The target is small ribosomal subunit protein bS20 from a Poribacteria bacterium.

Target sequence: MLRLSARRPEEKFSKGVFVLHRQSAKKHARADKAKRNRNRHRKATLRTVMKQAEIALAEGNVETAQELCRTTTSLLDRAASKGVIKKGTANRQKSRLISKLHALTAEAA

Starting nanobody, numbered sequentially along the chain: QVQLQESGGGLVQAGGSLRLSCAASGSISSSNWMGWYRQAPGKQREFVAISFGKVTYDAGSVKGRFTISRDNAKNTVYLQMNSLEPEDTAVYYCNVNEDLWQYWGQGTQVTVSA

All structures and binding outcomes here are predictions from modeled complexes, not measurements.

Step 1. With F52W in place, predicted binding is weaker than for the starting sequence. Neither version of this CDR2 residue gives a reliable pose, so contacts cannot explain the loss. The starting design remains the parent sequence, the best so far.

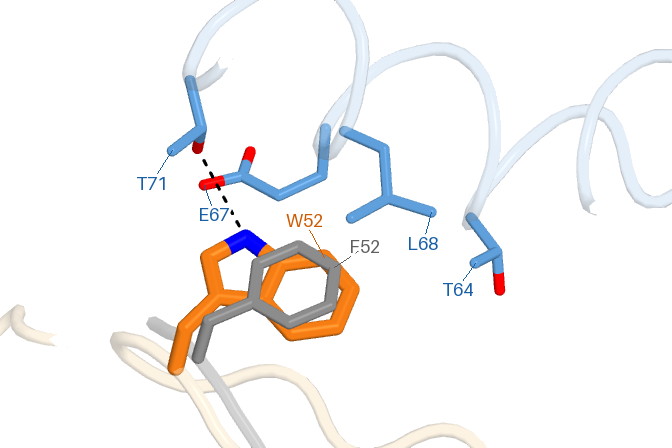
F52W near target T64, E67, L68 and T71, with the old side chain gray, the new one orange and target residues blue. Throughout, dashed lines are the polar contacts of just the one model drawn; the text goes by what most predictions agree on, which may be fewer bonds.

Step 2. The model estimates that D99H diminishes binding. The change removes a negative charge from CDR3, but placement on the target is uncertain both before and after. It is dropped.

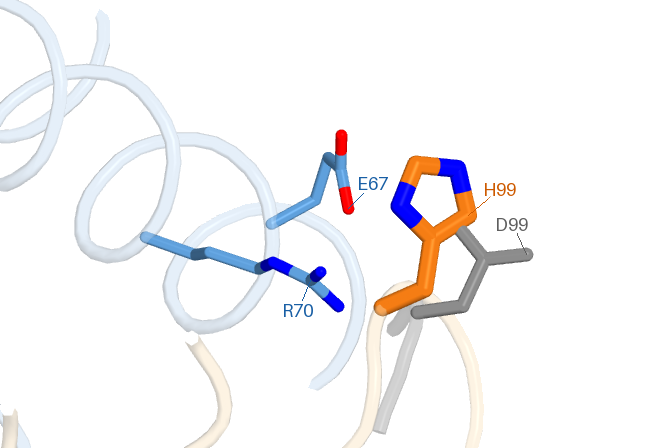
D99H near target E67 and R70, with the old binder laid onto the new pose.

Step 3. The D58Y change seems to help greatly in the prediction. The nanobody now takes a defined pose, yet Y58 in CDR2 makes no consistent contact with the target, so any effect is presumably indirect. Y58 enters the parent sequence.

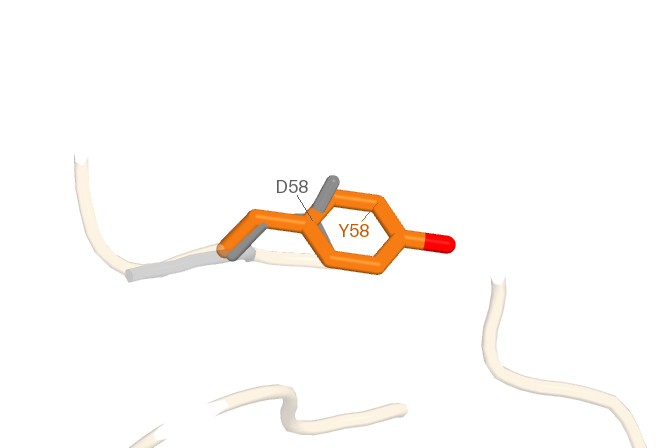
D58Y, with no target residue close enough to draw.

Step 4. Note on E98K: it sharply weakens predicted affinity. E98 in CDR3 has no lasting target contact, but with lysine the pose becomes unreliable. Reversing the charge may be unfavorable near a basic stretch of the target, though no contact shows this. E98 stays.

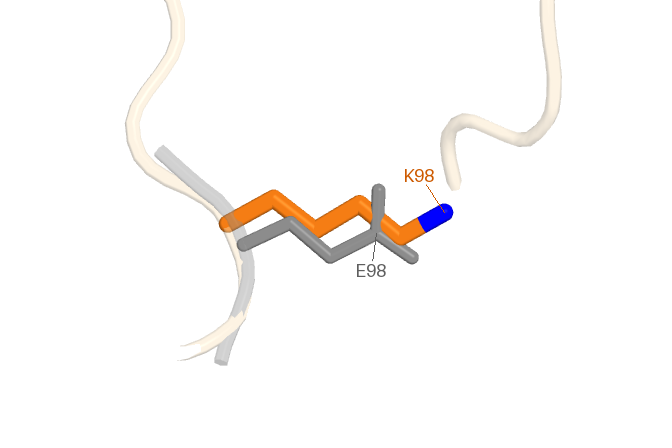
E98K, with no target residue within drawing range.

Step 5. The L100S/W101Q variant is predicted to bind far worse. In the parent's CDR3, L100 nestles against target R42, L75, R78, A79 and K82, while W101 lies against target R38, H41 and R42 and hydrogen-bonds to H41. With two smaller, polar residues, the defined pose disappears. Lost nonpolar packing is a likely cause, but the pair does not show which change matters. Both are dropped.

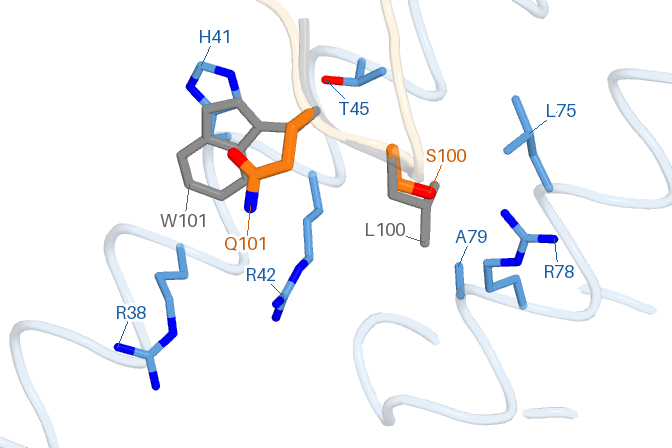
L100S and W101Q near target R38, H41, R42, T45, L75, R78 and A79, with the variant laid onto the earlier pose.

Step 6. With F52I and Q102Y in place, modeled binding is much weaker than for the parent sequence. F52 rests on target E67 and L68. Q102 in CDR3 makes backbone hydrogen bonds with target H41 and T45, packs against both, and hydrogen-bonds to T48. The variant has no dependable pose; losing either the flat ring or the polar amide could be responsible. Neither change is kept.

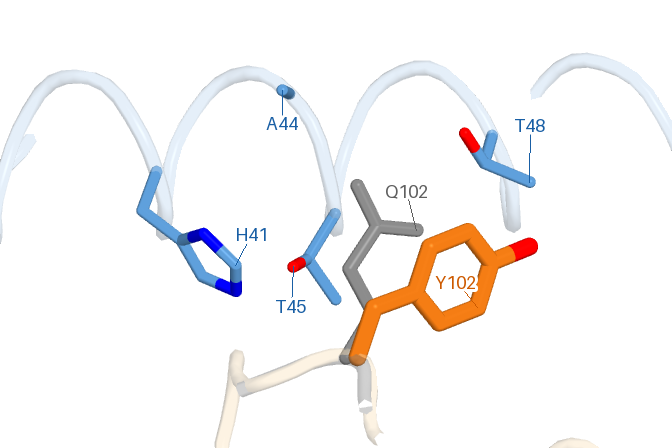
Q102Y near target H41, A44, T45 and T48.

Step 7. The model estimates that Y57L and W101D together boost binding. In CDR2, L57 keeps the tyrosine's packing on target I55, A56 and T64 and adds Q52, giving up L68 and hydrogen bonds to E59 and the A56 backbone. D101 only grazes target H41 and T45, so the tryptophan's broad contact proves dispensable here.

Elsewhere, binder W33 gains target T71 and L75, binder I50 gains L68, and binder Q102 stops packing on H41. The nanobody may sit better overall, though neither change can be credited alone. Both join the parent sequence.

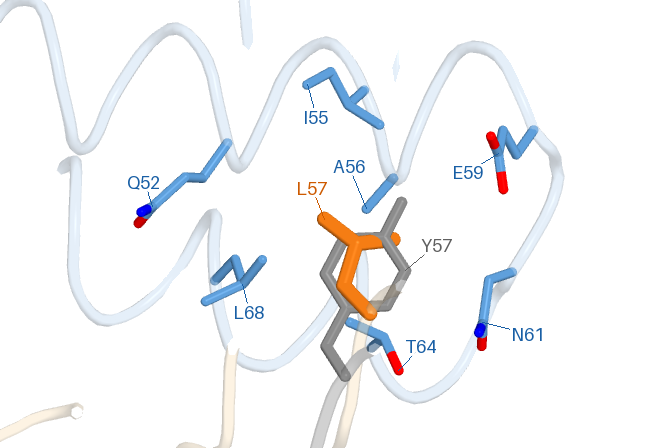
Y57L near target Q52, I55, A56, E59, N61, T64 and L68.

Step 8. The W33L and G53R changes appear to help predicted binding. In CDR1, W33 touches target V49, T71 and L75 and hydrogen-bonds to Q52, whereas L33 retains only V49. Binder L57 also loses target Q52. In CDR2, G53 has no steady partner, but R53 forms a salt bridge with target E67, albeit near the like charge of target R70. The salt bridge plausibly outweighs the lost packing, although the changes are not tested separately. Both are carried forward.

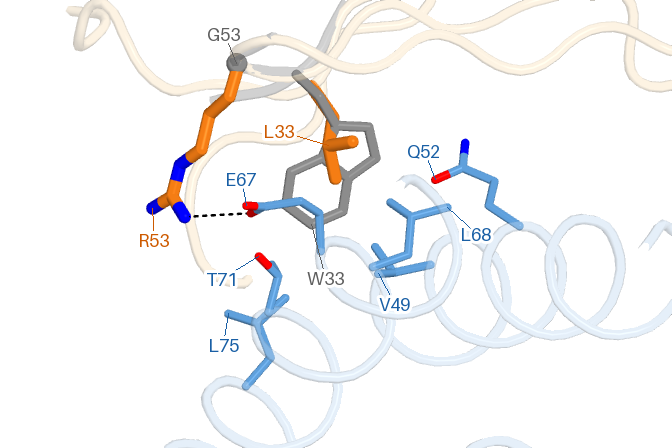
W33L and G53R near target V49, Q52, E67, L68, T71 and L75.

Step 9. Note on F52V: it lowers computed affinity. F52 spans target E67, L68 and T71, while valine reaches only E67, and binder L57 regaining target Q52 does not compensate. Since tryptophan also fares worse, in the uncertain starting complex, the site may suit a ring of phenylalanine's size. F52 stays.

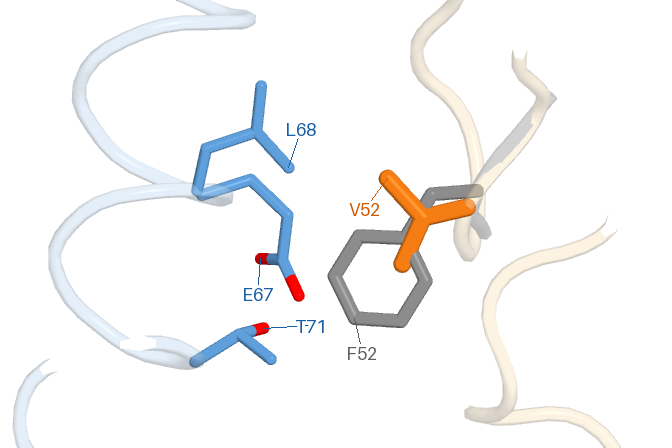
F52V near target E67, L68 and T71.

Step 10. The I50R variant is expected to bind worse. I50 in CDR2 packs against target Q52 and L68. Arginine keeps Q52 and adds a hydrogen bond to it, but loses L68. Binder L57 picks up target Q52, and binder D101 leaves H41. A charged group probably fits poorly beside the target's nonpolar L68, and the change is dropped.

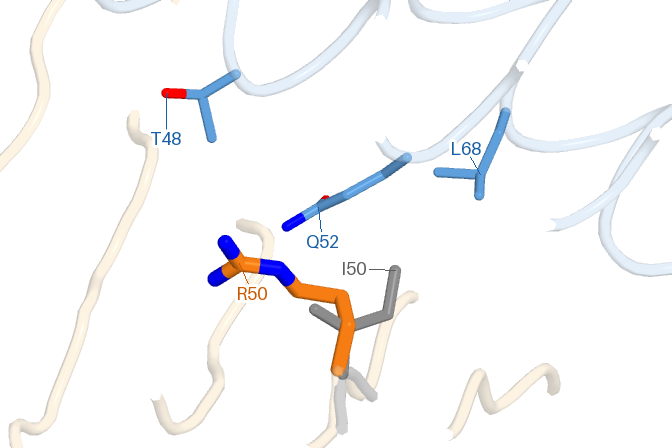
I50R near target T48, Q52 and L68.

Step 11. With D99Y and Q102T in place, predicted binding is weaker than for the parent sequence. Y99 trades a salt bridge with target R78 for packing on L75, R78 and K82. The shorter T102 hydrogen-bonds to target T45 but loses T48 and the backbone bonds to H41 and T45. Binder L100 loses target K82 and D101 loses H41, while L57 gains Q52. The added packing apparently cannot repay the disturbed CDR3 contacts, and neither change is kept.

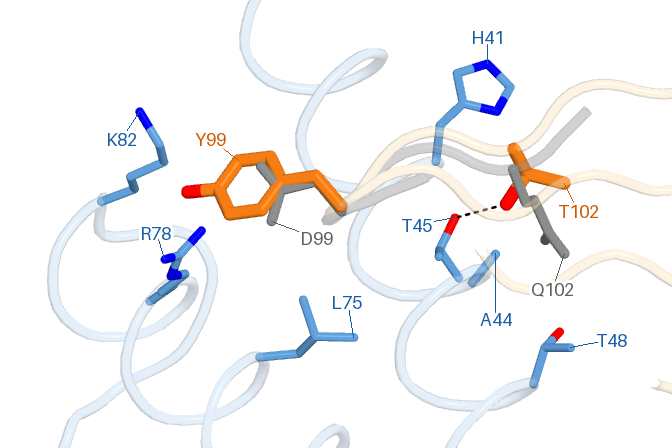
Q102T and D99Y near target H41, A44, T45, T48, L75, R78 and K82.

Step 12. The model estimates that L100I reduces binding. Isoleucine keeps the backbone hydrogen bond to target T45 and the packing on R42, L75, R78 and K82, but misses L46 and A79. Branching closer to the backbone, it probably fills this pocket less well. New contacts between binder L33 and target Q52, and a salt bridge from binder D101 to target R42, do not rescue it. L100 stays.

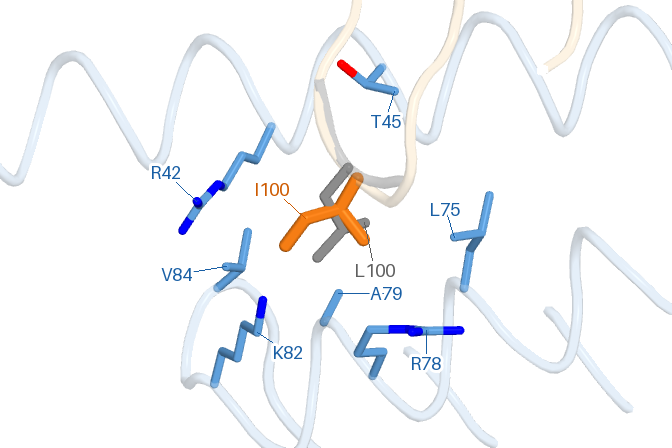
L100I near target R42, T45, L75, R78, A79, K82 and V84.

Step 13. The N97I change seems to help in the model. N97 in CDR3 touches only target V49, whereas isoleucine covers both T48 and V49. A nonpolar side chain likely suits these methyl-bearing residues better than an amide. Binder R53 is also no longer close to target R70, which may ease repulsion. I97 joins the parent sequence.

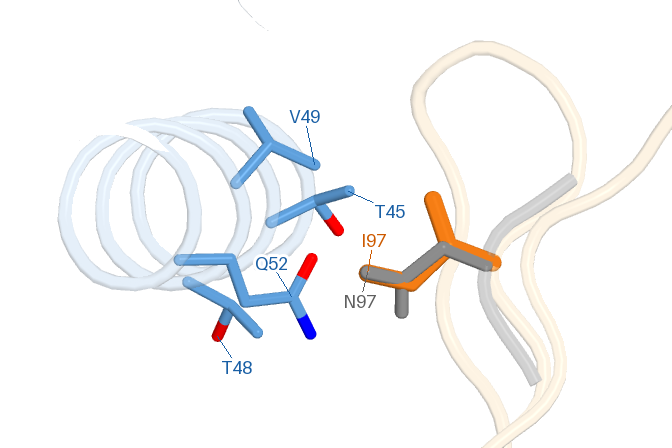
N97I near target T45, T48, V49 and Q52.

Step 14. Note on D99S: it leaves predicted affinity about where it is. A hydrogen bond to target R78 replaces the salt bridge, suggesting that a small polar partner is enough. The parent sequence keeps D99.

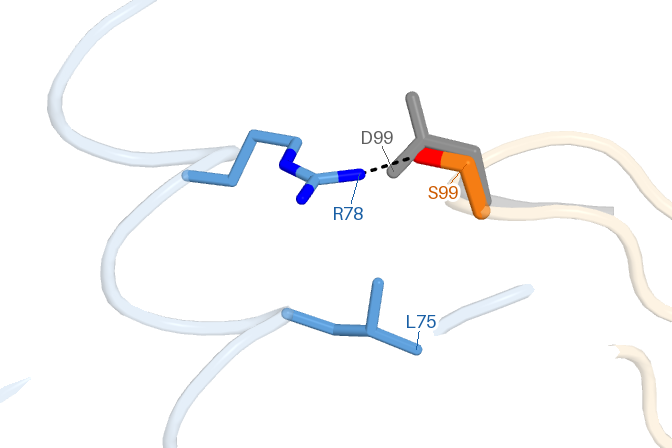
D99S near target L75 and R78.

Step 15. The I50V/L57A variant is predicted to bind about equally well. V50 holds target Q52 but loses L68. A57 gives up the leucine's packing on target I55, A56 and T64, only brushing N61 and T64. Neighbors may take up the slack, as binder L33, F47 and F52 gain packing on target V49, Q52 and L68, respectively. The parent sequence is unchanged.

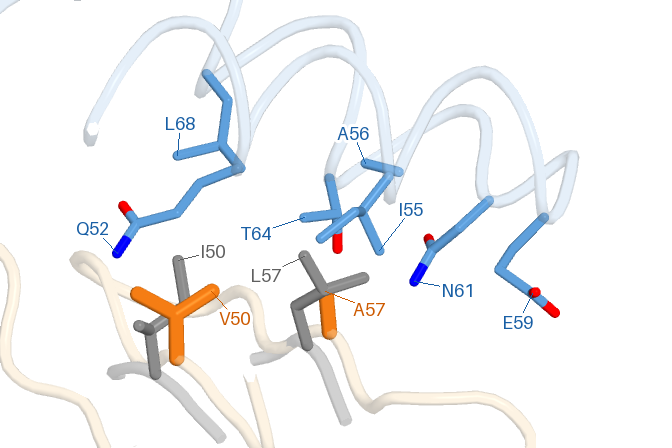
L57A and I50V near target Q52, I55, A56, E59, N61, T64 and L68.

Step 16. With I50Q and L57Y in place, computed binding is far weaker than for the parent sequence. Q50 replaces packing on target Q52 and L68 with a hydrogen bond to Q52. Y57 contacts target I55, A56, E59 and T64 and hydrogen-bonds to the I55 backbone. Binder Q102 gains packing on target T48, and D101 loses H41. As with arginine, polarity at position 50 may be costly, but the bulkier tyrosine could share the blame. Both are dropped.

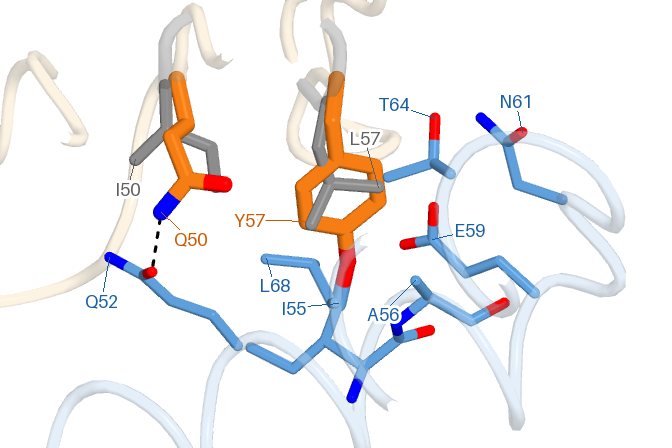
L57Y and I50Q near target Q52, I55, A56, E59, N61, T64 and L68.

Step 17. The model estimates that Y58D makes little difference to binding. Either residue only skims target E59. The large gain from tyrosine in step 3 therefore seems to depend on the earlier sequence, and contacts do not explain it. Y58 is retained.

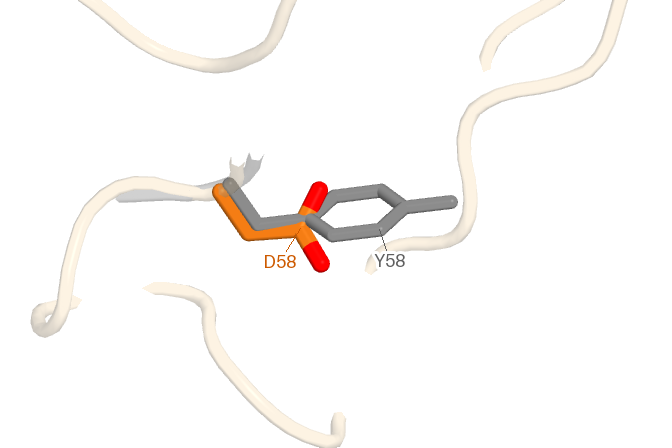
Y58D, with no target residue near enough to show.

The best design is the parent sequence from step 13, carrying W33L, G53R, Y57L, D58Y, N97I and W101D. It has a confidently modeled interface and is predicted to bind far better than the start.

Final sequence: QVQLQESGGGLVQAGGSLRLSCAASGSISSSNLMGWYRQAPGKQREFVAISFRKVTLYAGSVKGRFTISRDNAKNTVYLQMNSLEPEDTAVYYCNVIEDLDQYWGQGTQVTVSA

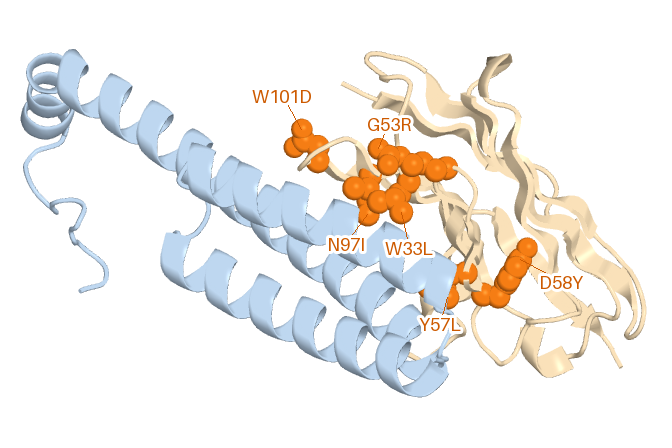
The final complex, with the target pale blue, the binder pale orange and side chains that differ from the start as orange spheres.

The predictions favor a binder that grips the target's helices with both CDR3 and CDR2. In CDR3, they favor leucine at 100 in the pocket of target R42, L46, L75, R78, A79 and K82, and nonpolar isoleucine at 97 over target T48 and V49. Glutamine at 102 supplies hydrogen bonds to target H41, T45 and T48, although it is only ever replaced alongside another change. Position 99 suits a small polar or acidic partner for target R78, and 101 needs no large ring.

In CDR2, the models favor phenylalanine at 52 against target E67 and T71, an aliphatic residue at 50 by target Q52 and L68, and, with leucine at 33, arginine at 53 paired with target E67. Binder V55 and T56 add contacts around target T64, and framework Y37 and F47 meet target Q52 and I55; these four are untested. Position 57 accepts leucine, or alanine alongside V50, and 58 ends up tolerating tyrosine or aspartate.

The predictions disfavor lysine at binder position 98, long polar residues at 50, bulky rings at 99, and reshaping F52 or L100, even when the change brings a new hydrogen bond or salt bridge.